# Mutating an antibody Fv against Lysobacter pilin

The target is pilin from Lysobacter.

Target sequence: MRFHGTVLLCLATLSSAAVAADKPATSLSKLYQSYEDAGHSALSMPEYDQAVRFTAVVLEQSTSMADTALTSATDGDGEVEYARLSSEDGKLAALPPGTAFTATCTVGFTSGTEYLNLTDCVVE

Starting Fv, numbered sequentially along each chain: VH: QVQLQESGPGLVKPSQTLSLTCSFSGFSLSDGNNVLGWIRQPSGKGLEWLAYIVDNDRTFYNPSLKSRLTISKDTSKNQVSLKITSVTAADTAVYFCARLEKDNLMYWGQGTLVTVSS VL: DIQMTQSTSSLSASVGDRVTITCRASQRIDSFLAWYQQKPGKAVKLLIYYADKLHSGVPSRFSGSGSGTDYTLTISSLQQEDFATYFCQQNYTAFLTFGQGTKLEIK

A model of the two together, with the target as the first chain:
Amino acid sequence: MRFHGTVLLCLATLSSAAVAADKPATSLSKLYQSYEDAGHSALSMPEYDQAVRFTAVVLEQSTSMADTALTSATDGDGEVEYARLSSEDGKLAALPPGTAFTATCTVGFTSGTEYLNLTDCVVE
Amino acid sequence: QVQLQESGPGLVKPSQTLSLTCSFSGFSLSDGNNVLGWIRQPSGKGLEWLAYIVDNDRTFYNPSLKSRLTISKDTSKNQVSLKITSVTAADTAVYFCARLEKDNLMYWGQGTLVTVSS
Amino acid sequence: DIQMTQSTSSLSASVGDRVTITCRASQRIDSFLAWYQQKPGKAVKLLIYYADKLHSGVPSRFSGSGSGTDYTLTISSLQQEDFATYFCQQNYTAFLTFGQGTKLEIK
Repeated sequence: MRFHGTVLLCLATLSSAAVAADKPATSLSKLYQSYEDAGHSALSMPEYDQAVRFTAVVLEQSTSMADTALTSATDGDGEVEYARLSSEDGKLAALPPGTAFTATCTVGFTSGTEYLNLTDCVVE
Repeated sequence: QVQLQESGPGLVKPSQTLSLTCSFSGFSLSDGNNVLGWIRQPSGKGLEWLAYIVDNDRTFYNPSLKSRLTISKDTSKNQVSLKITSVTAADTAVYFCARLEKDNLMYWGQGTLVTVSS
Repeated sequence: DIQMTQSTSSLSASVGDRVTITCRASQRIDSFLAWYQQKPGKAVKLLIYYADKLHSGVPSRFSGSGSGTDYTLTISSLQQEDFATYFCQQNYTAFLTFGQGTKLEIK
């Protein structure tokens, strides 16, 4: 904590998720189109390692092999898995299948999977 | 069809900057969706990833080396370059460039040896 | 940081042998594992990606298996040109890490 001018200098503590929450939401299907345009290379996505705010629908709730809650998501009325989402809080994992939601997540590395890996998710 | 060729100085003195270049054939950097990287292998040791560069000049570096690395590309020459500053004997290695597809190391060059010695 | 371990640094075998090379990850990597062949003075070659997917142009005597943390490369009938060093590599994260290698030598 600093004193001079000090509301401080907590700018270094703003997360990417907080910055993205100030932006208009996209849809998960549109985010997935960016992944397809990148040839299923996460590194080639403009969104890679950036926080993105988007709307989606819960497809399935599960636990990863690392015992972390894992939410499979689609968009609209679809049943296509566009992404797998992880979060450190319990709000996302508590949403029933079929629930529409808005979240901000970081676009993670995929190694060329058929679905996006979205991490550090914060559900609105 | 896709081929990569590394070019480097062979010998570099400690504290100098090591510069490497990778030239390509079978694809063009202007075609888009190119992810290019550098990996090194010290003699008798394992492989170590160094850096990636992607189409919009976005770069990713191995965190343990980030302060000394610069990766860049020259689209007109169809080349990618790597610089390592302040080299020591620990930077002696065979250096490989590679092209990734779907974030897998699909194509590698033959490697070029760089020795850091007085 | 995900550490990749190839417990065998060197392996001797004869032409025609079935050879198995193992690799263990320090955490689960969900089959995001590749195998490479390295010969001195030659470009490194991708053999297997996604644990069991054969890269284009690689002979069918090469195969991969495993899940979770434990992975295996198998050469079903060793040929003269297969004497080389073999590396595993995880790409579960963008911070790629490699095994130390297993050198396959002629007996």

Every structure and binding outcome here is computed rather than measured.

## Heavy-chain CDR-H1 and CDR-H2

Q: Step 1. Is heavy-chain N33->S a mutation we would regret ordering?

A: Not really; predicted binding is about the same. Asparagine hydrogen-bonds to the backbone of target D37 and rests against A38. The shorter serine keeps the latter contact and trades the hydrogen bond for one from its own backbone to target S44, which heavy-chain V54 now also meets. Loss and gain may cancel. The starting design remains the incumbent, our best so far.

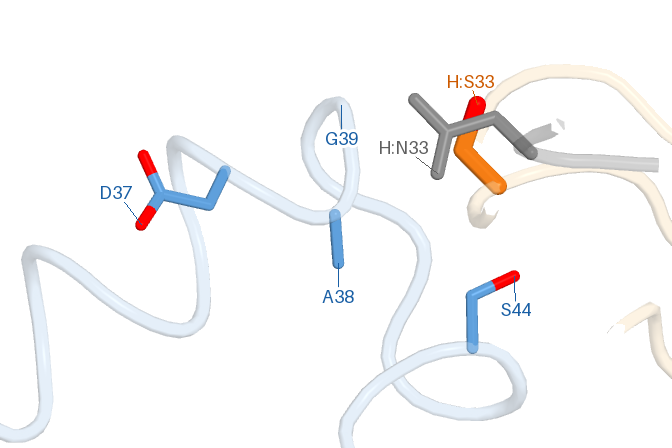
Heavy-chain N33->S, old side chain gray and new orange, with target D37, A38 and S44 in blue. In every panel, a dashed line is a polar contact in that particular model; some don't hold up in repeat predictions, and the text doesn't count them.

Q: Step 2. Would heavy-chain R58->H bind any differently from the incumbent?

A: No, essentially no differently in the model. Arginine hydrogen-bonds to the backbone of target M45 and Y48 and lies against Y48, whereas histidine only grazes target P46. Those bonds appear dispensable, but with nothing gained, arginine stays.

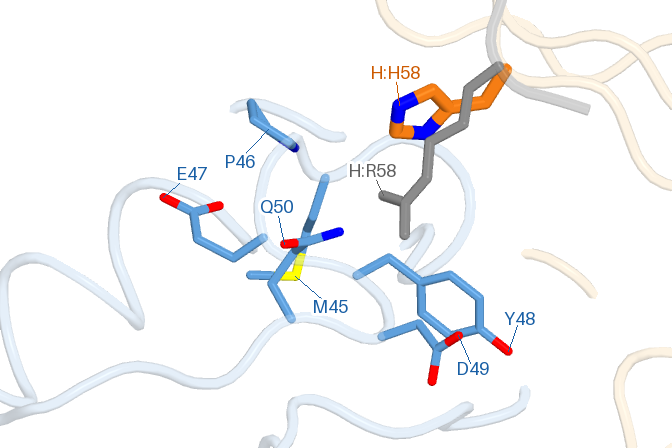
Heavy-chain R58->H beside target M45, P46 and Y48.

## The CDR3 loops and their neighbours

Q: Step 3. What is your call on light-chain N91->F: keep, cut, or indifferent?

A: Cut; predicted binding worsens sharply. Asparagine sits against target F109, and its backbone hydrogen-bonds to target S111. An aromatic ring might seem a natural partner for target F109, but the variant cannot be placed reliably on pilin. Crowding is one possible reason.

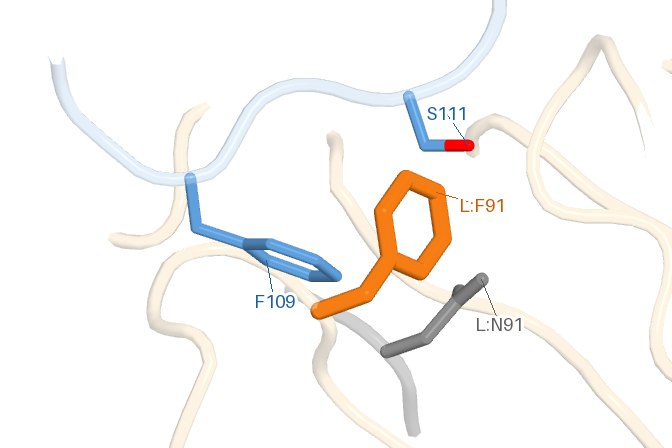
Light-chain N91->F with target F109 and S111.

Q: Step 4. Would we regret ordering heavy-chain K102->L / light-chain R28->M?

A: Not really; computed binding hardly moves. Leucine, like lysine, only skims the target around H40 and G112. Methionine retains arginine's contact with target M65 but loses the hydrogen bond to its backbone and the contact with target A66. Heavy-chain D103 also drops its bond to the backbone of target L43. Neither positive charge seems essential, and the incumbent stands.

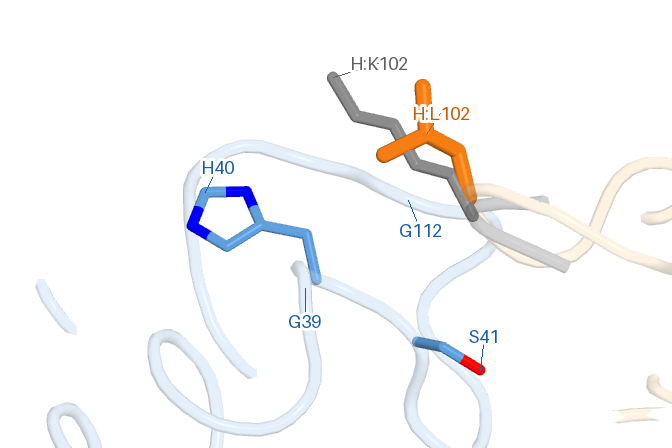
Heavy-chain K102->L near target G39, H40, S41 and G112.

Q: Step 5. Would light-chain N91->H / A94->F change how the Fv binds?

A: Yes, it is predicted to bind far more weakly. Both original residues touch target F109. Two rings may be too much for that space, but there is no trustworthy complex to inspect, and we cannot divide the blame.

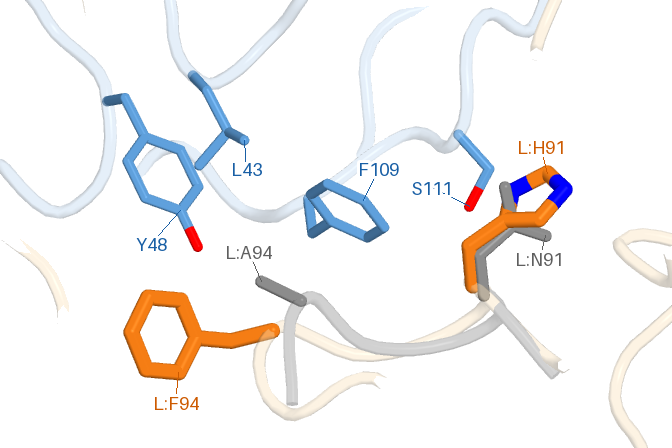
Light-chain N91->H / A94->F laid onto the incumbent's pose, with target L43, Y48, F109 and S111.

Q: Step 6. Keep, cut, or indifferent on heavy-chain D103->P / light-chain N91->Q?

A: Cut; modelled binding falls steeply. The aspartate hydrogen-bonds to target S41 and the backbone of A42 and L43, while nestling against target F109 and S111. Proline cannot supply those bonds and may bend CDR-H3, while glutamine lengthens an already sensitive side chain. The variant's position is uncertain, and either mutation could be responsible.

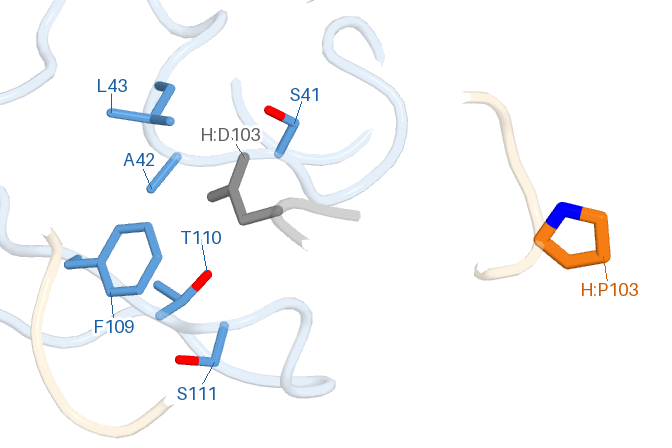
Heavy-chain D103->P laid onto the incumbent's pose, with target S41, A42, L43 and F109.

Q: Step 7. Is heavy-chain K102->Q / light-chain A94->R an order we would regret?

A: Probably; predicted binding gets worse. Where lysine barely reaches the target, glutamine lies against target G112 with a backbone-to-backbone hydrogen bond. Arginine keeps alanine's contact with target F109, reaches target L43 and Y48, and forms a salt bridge with target D49. Elsewhere, heavy-chain N104 gains a bond to target S111, while light-chain R28 lets go of target M65 and light-chain F32 shifts from target T113 to T110. These contacts do not explain the decline: a busier interface need not be a better one.

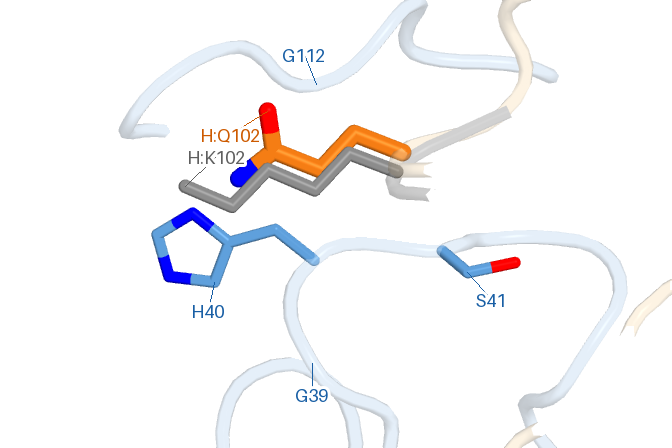
Heavy-chain K102->Q beside target H40, S41 and G112.

Q: Step 8. Would heavy-chain D103->Y / light-chain T93->V bind differently from the incumbent?

A: Yes, much more weakly by prediction, with no dependable bound structure. Threonine only brushes target F109, and valine is similar in size. The likelier culprit, though not isolated, is tyrosine, which puts a large ring where a compact carboxylate bonds to target S41, A42 and L43.

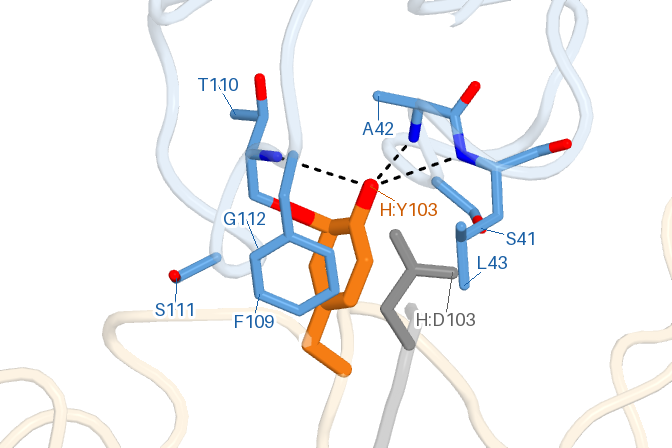
Heavy-chain D103->Y among target S41, A42, L43, F109 and S111.

Q: Step 9. Your call on light-chain T93->H: keep, cut, or indifferent?

A: Indifferent; computed binding is flat, so threonine stays. Both side chains barely reach target F109, suggesting an edge position with room to spare. Light-chain R28 loses its bond to the backbone of target M65 at no evident cost.

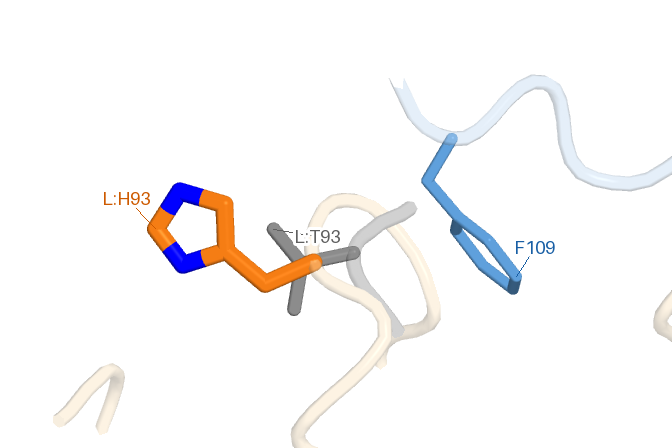
Light-chain T93->H near target F109.

## Around target L43 and F109

Q: Step 10. Would we regret ordering heavy-chain V54->K?

A: Probably; predicted binding is far worse. Valine joins heavy-chain V35, Y52 and F60 in a hydrophobic cluster around target L43. The model finds no convincing placement for the variant, plausibly because a long, charged lysine is costly to bury there.

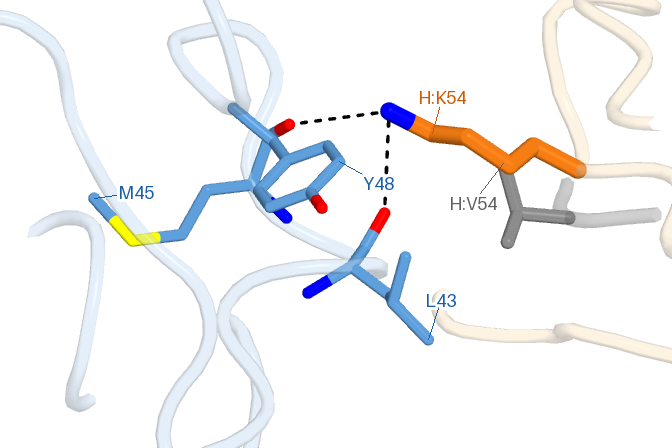
Heavy-chain V54->K with target L43, M45 and Y48.

Q: Step 11. Would heavy-chain V35->Q / light-chain D30->L alter binding?

A: Yes, it is expected to be much weaker, and the bound arrangement is unresolved. Valine touches target L43, while aspartate only grazes target M65. A polar amide may disturb the hydrophobic cluster, although the light-chain mutation could contribute.

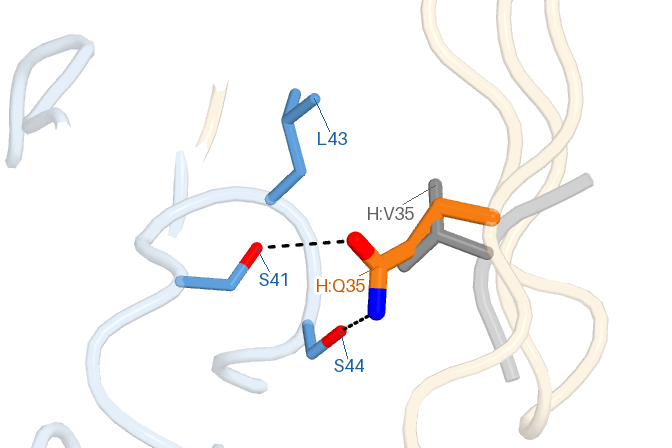
Heavy-chain V35->Q beside target S41, L43 and S44.

Q: Step 12. Light-chain N91->Y / T93->I: keep, cut, or indifferent?

A: Cut; modelled binding drops heavily, leaving no reliable contacts to read. Light-chain position 93 tolerates histidine, so suspicion falls mainly on tyrosine, another ring beside target F109 and S111. Isoleucine is not tested alone, however.

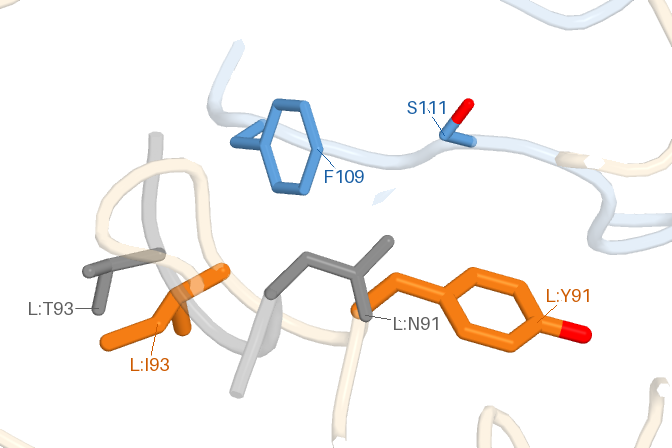
Light-chain N91->Y / T93->I with target F109 and S111.

Q: Step 13. Is heavy-chain N33->S / light-chain N91->T something we would regret ordering?

A: Probably; predicted binding is much poorer, with no credible placement. The heavy-chain asparagine normally meets target D37 and A38, the light-chain one target F109 and S111. Serine alone is neutral in step 1, which points to threonine or the combination. Threonine is small, so bulk cannot be the whole story at light-chain 91.

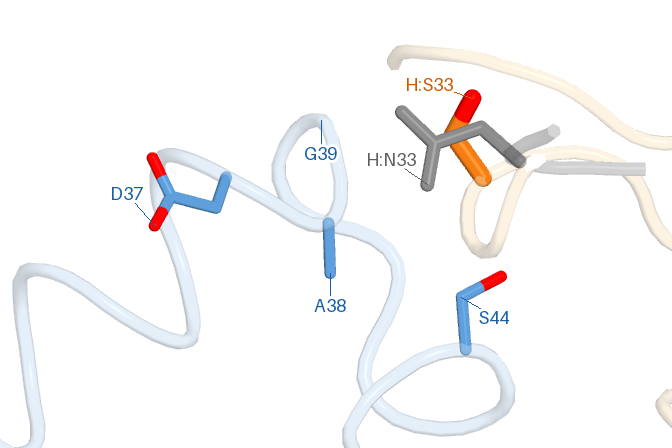
Heavy-chain N33->S near target D37, A38, G39 and S44.

## The target's S111 loop and the interface rim

Q: Step 14. Would heavy-chain N104->L bind any differently from the incumbent?

A: Yes, more strongly in the prediction, and it becomes the new incumbent. Asparagine barely reaches target S111, leucine makes no persistent target contact, and light-chain R28 loses its hold on target M65. The contacts do not account for the gain. Perhaps leucine helps settle CDR-H3 within the Fv.

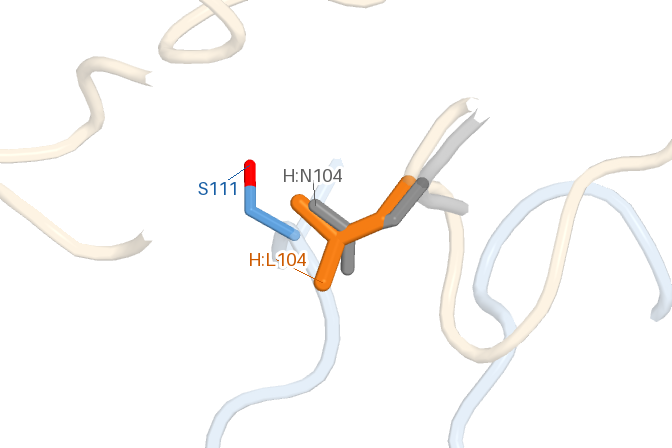
Heavy-chain N104->L beside target S111.

Q: Step 15. What is the call on heavy-chain F60->V / light-chain R28->N: keep, cut, or indifferent?

A: Indifferent; predicted binding is level with the new incumbent, and neither mutation is carried forward. Phenylalanine lies against target L43 and Y48, whereas valine only brushes L43. Asparagine likewise retreats from arginine's contact with target A66. Heavy-chain V54 picks up target S44, which may compensate a little.

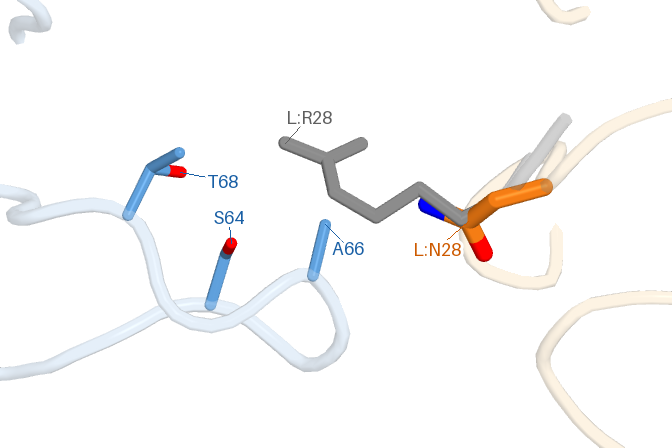
Light-chain R28->N with target S64, A66 and T68.

Q: Step 16. Would we regret ordering light-chain Y50->L / N91->T?

A: No, predicted binding improves, and both mutations join the incumbent. Tyrosine has no steady partner, but leucine settles against target T113. Threonine keeps the backbone hydrogen bond to target S111 and adds a side-chain bond and close packing there, as suits a short hydroxyl-bearing residue. Heavy-chain K102 and L104 now meet target H40 and S111 respectively, and light-chain R28 bonds to the backbone of target A66.

The same threonine accompanies a large loss in step 13. Here it has both new leucines and retains heavy-chain N33, so its value seems to depend on context. Neither mutation earns the credit alone.

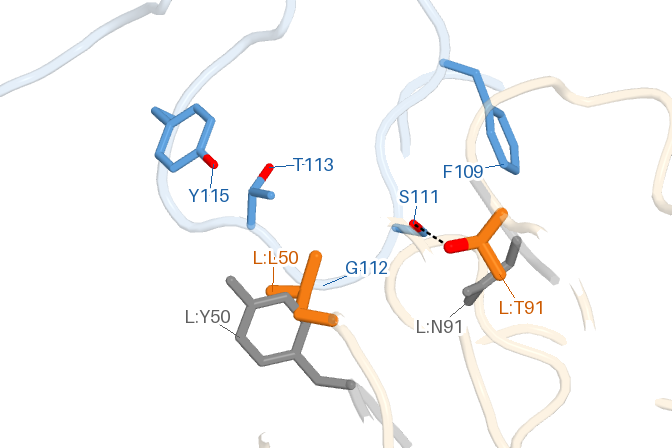
Light-chain Y50->L / N91->T with target F109, S111, G112 and T113.

## The whole interface

The best design carries heavy-chain N104->L and light-chain Y50->L / N91->T. It is predicted to bind far better than the start, with a confidently modelled interface.

Final sequence: VH: QVQLQESGPGLVKPSQTLSLTCSFSGFSLSDGNNVLGWIRQPSGKGLEWLAYIVDNDRTFYNPSLKSRLTISKDTSKNQVSLKITSVTAADTAVYFCARLEKDLLMYWGQGTLVTVSS VL: DIQMTQSTSSLSASVGDRVTITCRASQRIDSFLAWYQQKPGKAVKLLIYLADKLHSGVPSRFSGSGSGTDYTLTISSLQQEDFATYFCQQTYTAFLTFGQGTKLEIK

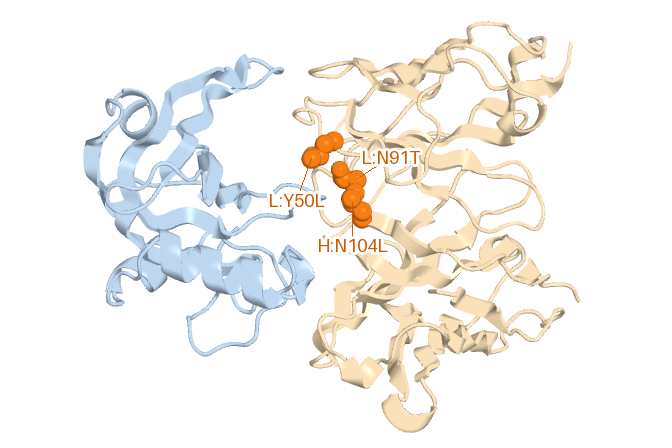
The final complex, target pale blue and binder pale orange, with side chains that differ from the start as orange spheres.

The predictions favor a hydrophobic cradle for target L43, formed by heavy-chain Y52, V54 and F60, although the last appears able to shrink. They also favor keeping nearby heavy-chain V35 nonpolar, and retaining heavy-chain D103 as a compact hydrogen-bond acceptor for target S41, A42 and L43.

Along target F109 to T113, they favor leucines at heavy-chain 104 and light-chain 50 together with threonine at light-chain 91, and a small alanine at light-chain 94. Heavy-chain 33 and 58 and light-chain 28 and 93 each tolerate some change.

They disfavor lysine at heavy-chain 54 and large side chains at light-chain 91. On evidence from paired mutations only, they also argue against replacing heavy-chain D103, making heavy-chain 35 polar, or enlarging light-chain 94, even when that adds a salt bridge.